The binder covers a surface of C1QL, from Mytilus coruscus, where strands and their connecting loops present hydrophobic side chains among charged and polar ones.

Target sequence: MNIADSVSKRLLLNSPSTNIVAFSAILDHTVILGPLQVVKYNKILTNIGNAYDPHHGHVVVPTNGIYLVSVTGMNDGAKDIHLELVRNDDLIGTLYLGSNGWSSMSQTLVLSLGENDLIWMRVYNANVYAGHRLVGSANQYYNSFSLLLITPLKYMTRTILK

Starting binder: RRRDDDDDDDDDDDSQTRRRLERFLRERKEAYQDFIDEYGNDDDLSPEELEELLENFEQDERDFREYLERRRRRR

Co-folded model of the target and the binder:
């Protein structure tokens, strides 16, 4: 397939003003977290397609497709924290932030997601990590959660890694 | 390997999402109770921090209960 054919396919599949799903949200204040608590990224930077719910801190995937998902975590360095990025019942990503000074870590994934998949970030279920903090500020963007629909699909594919 | 199958992958995807959330919320409530039982005698959290955790948990429980009720009515 040549480049002209690839461009034509892209134009046919990407009609303007449809199937746009994109969000980024941050913590606008420092939060203290308990076991299995969902991180509620409460300040919306972008939320097109309304996939992300800042009141509950989760995504409900609105259409089958290939998505980019990215999380950045930063703790205050006092105690370590173990965060899980979860799709439905499955762990799909992990952030571990150490206690030796302010720590920051990101994970970016390209995933095949299905309509109504539930995606969120939560604290690992262990008391040793409960009561620890993620730092937040209205203007410093320390902790974020983002998602972008790359291309919609009629059926969910099983591509987990790219 | 996941079991199959019931033919209900779409019977009601919303019902599956709702059941997952309900299971998660039950598990989290148990985890919070265990945490409180152990940390209530611990010097790692100030009383103010513990209150903040409890307030956040209670608010989150109310928000999720409301959310689940709204989804049930729609489908």
């Amino acid at each position: 397939m040549n480049i002209a054919d690839s461009v034509s396919k892209r134009l046919l599949l990407n009609s303007p003003s449809t199937n746009i799903v994109a969000f980024s949200a941050i913590l606008d204040h420092t939060v203290i977290l308990g076991p299995l608590q969902v991180v509620k990224y409460n300040k919306i930077l972008t939320n097109i397609g309304n996939a992300y719910d800042p009141h509950h801190g989760h995504v409900v995937v609105p259409t089958n497709g290939i998505y980019l998902v990215s999380v950045t975590g930063m703790n205050d360095g006092a105690k370590d924290i173990h965060l899980e990025l979860v799709r439905n019942d499955d762990l799909i990503g992990t952030l571990y932030l150490g206690s030796n000074g302010w720590s920051s870590m990101s994970q970016t994934l390209v995933l095949s997601l299905g309509e109504n998949d539930l995606i969120w970030m939560r604290v690992y279920n262990a008391n040793v990590y409960a009561g620890h903090r993620l730092v937040g500020s209205a203007n410093q963007y320390y902790n974020s959660f983002s998602l972008l629909l790359i291309t919609p699909l009629k059926y969910m594919t099983r591509t987990i890694l790219k | 390997r996941r079991r199959d199958d019931d033919d209900d992958d779409d019977d009601d995807d919303d019902s599956q999402t709702r059941r997952r959330l309900e299971r998660f919320l039950r598990e989290r409530k148990e985890a919070y109770q265990d945490f409180i039982d152990e940390y209530g005698n611990d010097d790692d959290l100030s009383p103010e921090e513990l209150e903040e955790l409890l307030e956040n948990f209670e608010q989150d429980e109310r928000d999720f209960r409301e959310y689940l009720e709204r989804r049930r009515r729609r489908r």

The 75-residue binder lays two helices across this surface. Helix 1 runs past target D89, W120, L36 and N127, and helix 2 past target I32, K40 and H56. All structures and binding effects here come from prediction, not measurement. Mutations refer to the binder, and each mutant is built from and compared with the best design so far.

## Mutant 1

Problem: Summarise the predicted binding consequence of R20→K + L45→F.

Solution: Enhanced binding is predicted. In helix 1, position 20 trades a salt bridge with target D89 for one with D90. In the connecting loop, the larger phenylalanine keeps leucine's contact with target G131 and also reaches hydrophobic I32. Either mutation could be responsible, and both are carried forward.

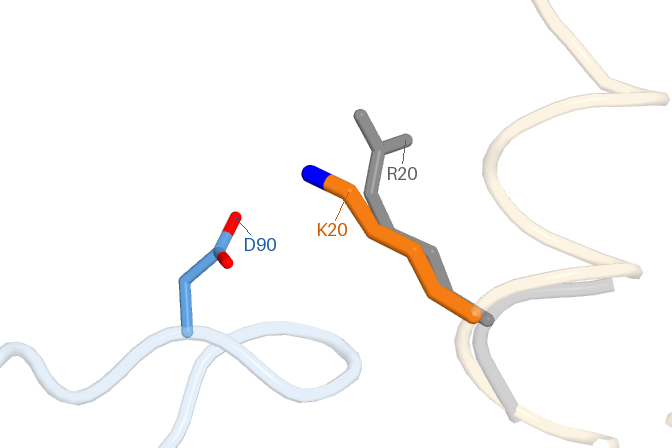
R20→K beside target D90, with the old binder laid onto the new pose (old side chain gray, new orange, target residues blue). Throughout, dashed lines are the polar contacts of just the one model drawn; only those that persist from model to model count as bonds in the text.

## Mutant 2

Problem: Does A31→P + E52→K + D63→E sacrifice predicted binding strength?

Solution: Yes, predicted strength falls sharply. No reliable bound arrangement emerges. The original residues meet target P35, I32 and K40, respectively. Proline lacks a backbone NH and may disrupt helix 1, but its effect is not isolated.

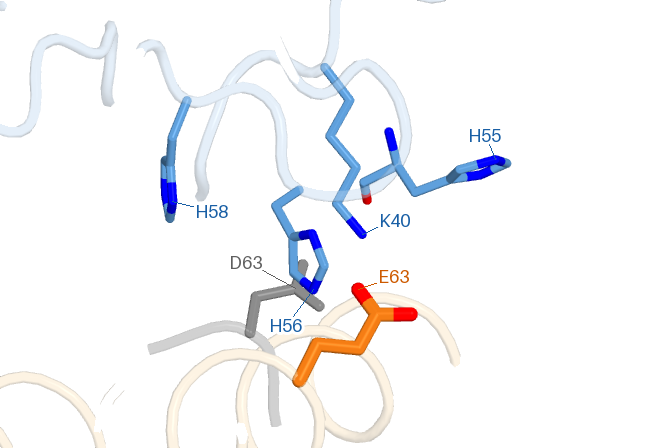
D63→E with target K40, H55, H56 and H58.

## Mutant 3

Problem: Would ordering Y39→H + F57→T + F64→W be expected to give me a better binder?

Solution: No, a worse binder is expected. Position 39 still touches target N127, and position 57 still grazes Q37. Tryptophan at 64 keeps target H58, L118 and W120 but loses V38, suggesting that the larger ring fits this patch less well.

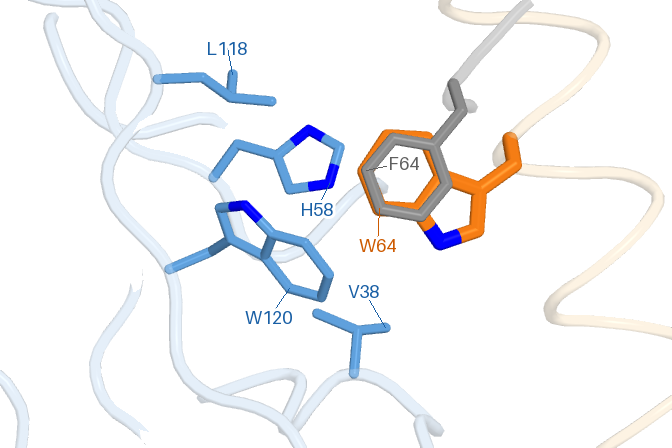
F64→W with target V38, H58, L118 and W120.

## Mutant 4

Problem: Is the interaction likely to be reinforced by K20→R + L53→I?

Solution: No, it is predicted to be undermined. Arginine rests against target N88 without lysine's salt bridge to D90. Isoleucine keeps target I32 and L33, but the backbone hydrogen bond to Q37 disappears. Either lost polar contact could matter.

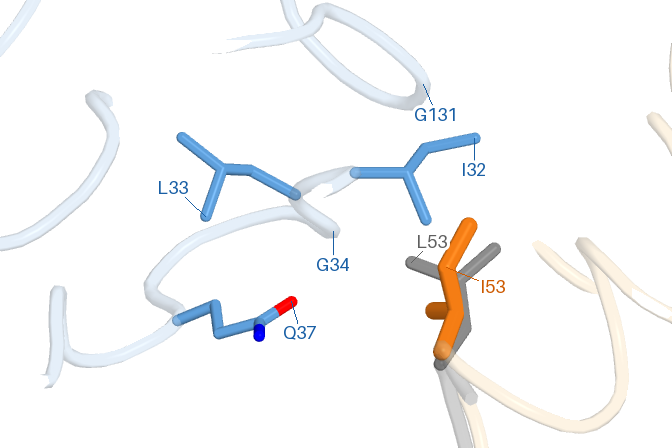
L53→I with target I32, L33 and Q37.

## Mutant 5

Problem: Summarise how K20→R + F35→Y + Q59→I affects modelled binding.

Solution: Modelled binding is greatly reduced. The binder cannot be placed with confidence. Previously, K20 pairs with target D90, F35 lies against target P35 and A130, and Q59 only brushes target K40. A hydroxyl may suit the nonpolar contacts at 35 poorly, though the other mutations could contribute.

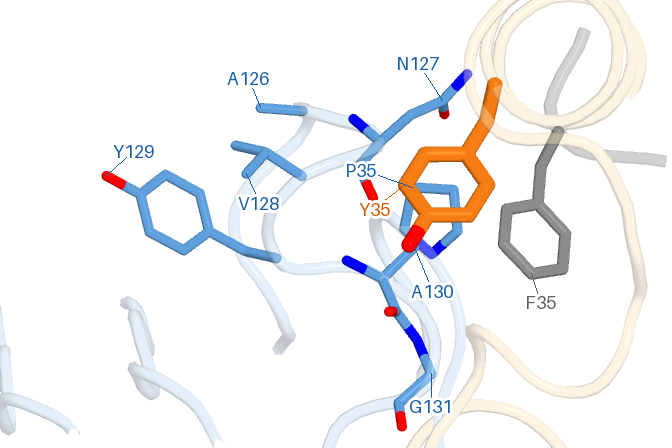
F35→Y, laid onto the earlier design's pose, near target P35, N127 and A130.

## Mutant 6

Problem: Does F24→Y + A31→N + R71→V sacrifice computed binding strength?

Solution: Yes, much of the computed strength is sacrificed. The new contacts are uncertain. Binder F24 normally nestles among target L36, D89, W120 and R122, where a hydroxyl may not fit. Asparagine adds polar bulk beside target P35, and valine cannot reproduce arginine's hydrogen bond to the target N116 backbone.

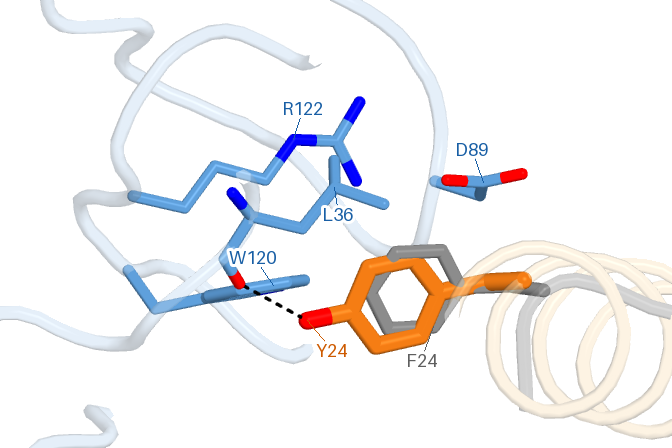
F24→Y with target L36, D89, W120 and R122.

## Mutant 7

Problem: Would E66→L + Y67→K give me a better predicted binder than I have now?

Solution: No, a far worse one is predicted. There is no dependable complex to inspect. Leucine cannot replace glutamate's hydrogen bond to target H56. Tyrosine covers target V60 and L118 and bonds to the N116 backbone, so lysine plausibly brings charge onto a hydrophobic patch.

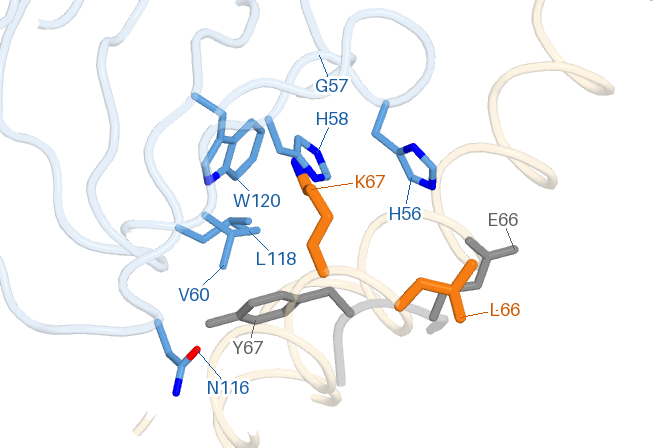
E66→L + Y67→K, laid onto the earlier design's pose, near target H56, V60, N116 and L118.

## Mutant 8

Problem: Is E49→Y + N56→H + F57→E likely to reinforce the interaction?

Solution: No, it is predicted to be severely undermined. The binder's placement becomes uncertain. Tyrosine lacks the charge that pairs E49 with target R133, and histidine may not reproduce asparagine's hydrogen bonds to target Q37 and the I32 backbone. Binder F57 has little target contact to lose.

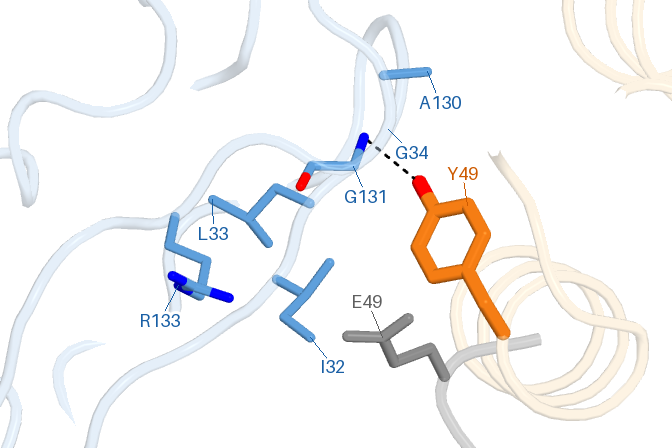
E49→Y with target I32, G131 and R133.

## Mutant 9

Problem: Summarise the expected binding consequence of T17→P + R28→K + E52→P.

Solution: Much weaker binding is expected. No trustworthy complex is found. The original residues touch target N88, L36 and I32, respectively. A proline in each helix probably distorts the scaffold, although the lysine's share is unknown.

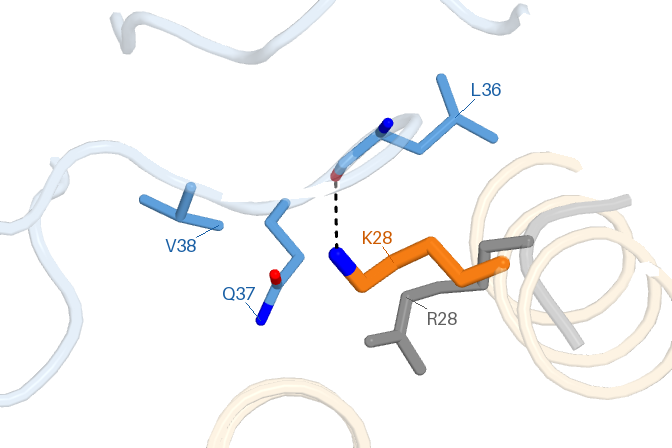
R28→K with target L36, Q37 and V38.

## Mutant 10

Problem: Does E49→F + R71→K + R75→S cost predicted binding strength?

Solution: Yes, the predicted cost is large. The bound geometry is unresolved. Phenylalanine cannot form glutamate's salt bridge with target R133, and lysine may miss arginine's hydrogen bond to the target N116 backbone. Binder R75 has no consistent target contact, making it a less likely cause.

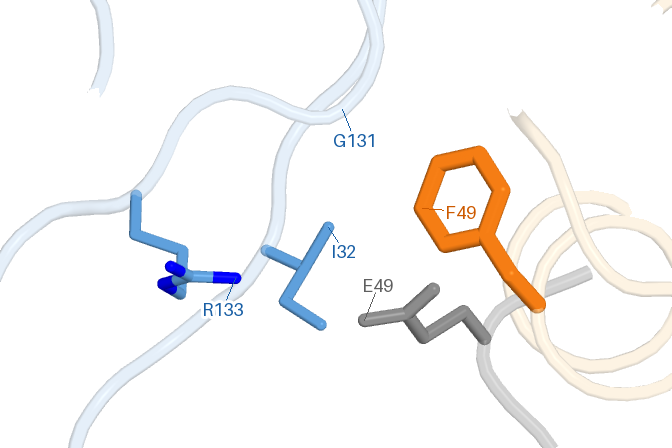
E49→F with target I32, G131 and R133.

## Mutant 11

Problem: Should I expect a better binder from ordering N56→K + D60→S?

Solution: No, expect a far worse one. Modelling yields no convincing placement. Binder D60 bonds to the target V38 backbone and pairs with K40, while binder N56 bonds to target I32 and Q37. Removing an acid and adding a base near target K40 plausibly dismantles this network.

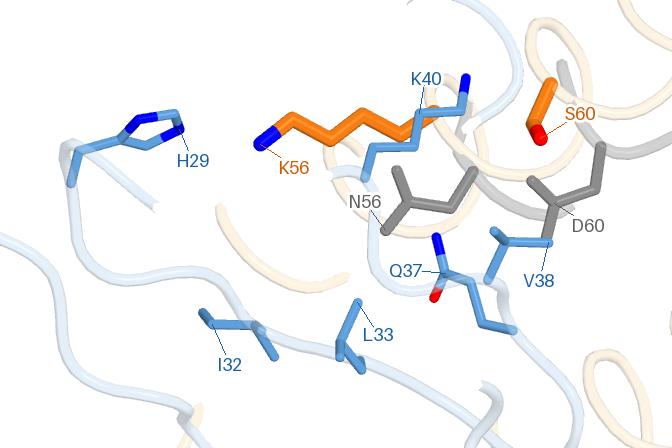
N56→K + D60→S with target I32, Q37, V38 and K40.

## Mutant 12

Problem: Is the interaction likely to be reinforced by Y39→N + E52→I?

Solution: No, the modelled interaction is undermined. Tyrosine touches target N127 and glutamate touches target I32, whereas neither replacement holds a lasting contact. Both are shorter, so reach may matter more than hydrophobic character here.

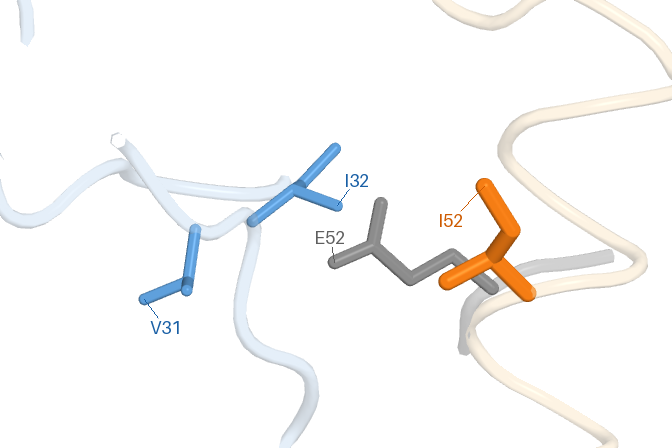
E52→I with target V31 and I32.

## Mutant 13

Problem: Summarise the computed binding consequence of T17→I + L53→I + Y67→M.

Solution: Computed binding is enhanced. Isoleucine at 17 keeps target N88 and adds N116. Position 53 retains its contacts, including the backbone hydrogen bond to target Q37 lost in mutant 4. Methionine keeps target L118 but gives up V60 and the N116 hydrogen bond. Elsewhere, binder D34 and Y39 gain hydrogen bonds to target N127. The added helix 1 contacts may explain the gain, but no single mutation can be credited. All three are carried forward.

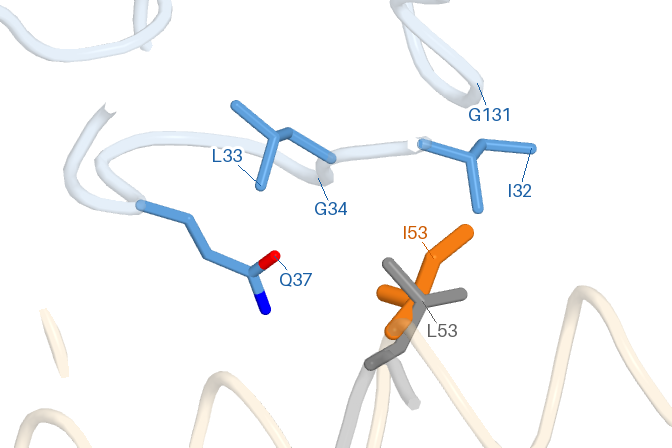
L53→I with target I32, L33 and Q37.

## Mutant 14

Problem: Does K20→R + D63→S sacrifice modelled binding strength?

Solution: No, modelled strength is roughly preserved. This time arginine keeps the salt bridge to target D90 and also touches D89. Serine stays against target H56 but loses the K40 salt bridge, perhaps offset by a new hydrogen bond from binder Q59 to that lysine. The best design so far stays unchanged.

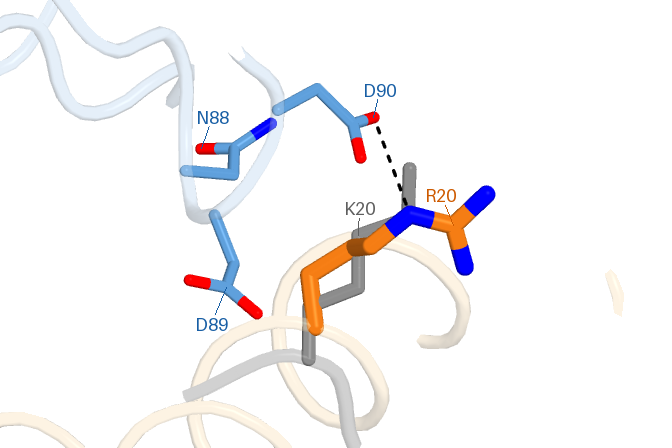
K20→R with target N88, D89 and D90.

## Mutant 15

Problem: Would ordering L21→V + E27→A + F45→M give me a better predicted binder?

Solution: No, a worse one is predicted. Leucine contacts target N88 and L118, while the shorter valine scarcely reaches L118. Methionine loses phenylalanine's contact with target I32 and only skims A130 and G131. Alanine removes a negative charge near target D89, but any relief seems outweighed by lost packing.

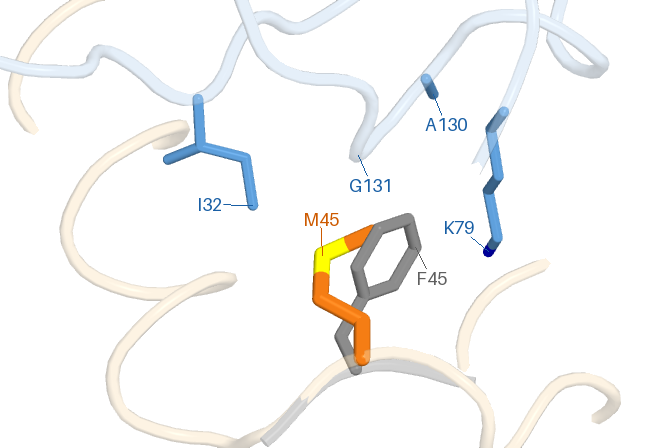
F45→M with target I32, A130 and G131.

## Mutant 16

Problem: Is F35→M + F64→Y likely to reinforce the interaction?

Solution: No, it is predicted to be badly undermined. Methionine keeps target A130 and adds P35. Position 64 leaves target V38 and W120 for H56, and binder K20 loses its salt bridge to target D90. The hydroxyl may be unwelcome on the hydrophobic patch, although the mutations are not tested separately.

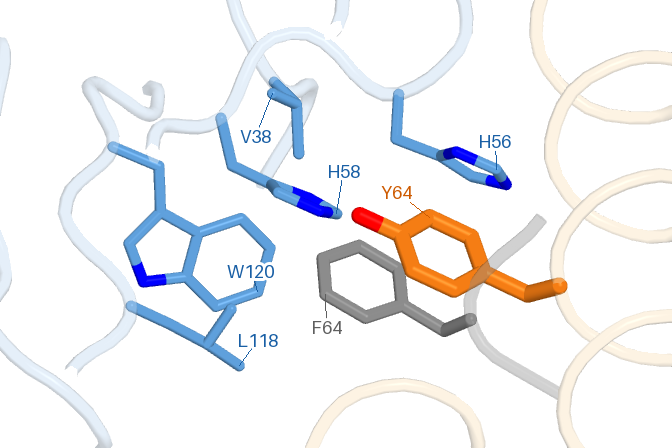
F64→Y with target V38, H56 and W120.

## What this surface wants

The best design overall is mutant 13, carrying T17→I + R20→K + L45→F + L53→I + Y67→M. It is predicted to bind far better than the start, with a confidently modelled interface.

Final binder: RRRDDDDDDDDDDDSQIRRKLERFLRERKEAYQDFIDEYGNDDDFSPEELEEILENFEQDERDFREMLERRRRRR

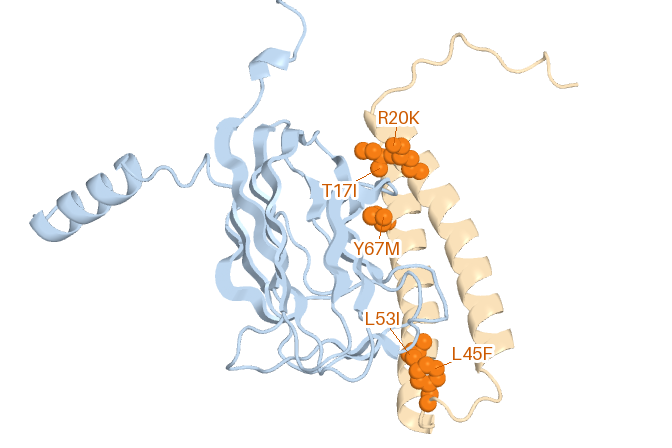
The final complex, with the target pale blue, the binder pale orange and side chains that differ from the start as orange spheres.

Because every mutant combines mutations, preferences at single positions remain inferences. The predictions favor phenylalanine at binder positions 24 (against target L36 and W120), 45 (target I32 and G131) and 64 (target V38 and W120). They also favor substantial nonpolar side chains at 17, 21 and 67, around target N88 and L118, and at 53, beside target I32 and L33.

Among polar contacts, they favor a positive side chain at 20 for target D90, and acids at 49 and 60 for target R133 and K40. Binder Y39, N56 and R71 appear worth keeping for target N127, Q37 and N116, whereas the acid at 63 looks replaceable.

The predictions argue against prolines within the helices, hydroxyls on the rings at 24 and 64, lysine at 56 or 67, and shorter side chains that no longer reach the target.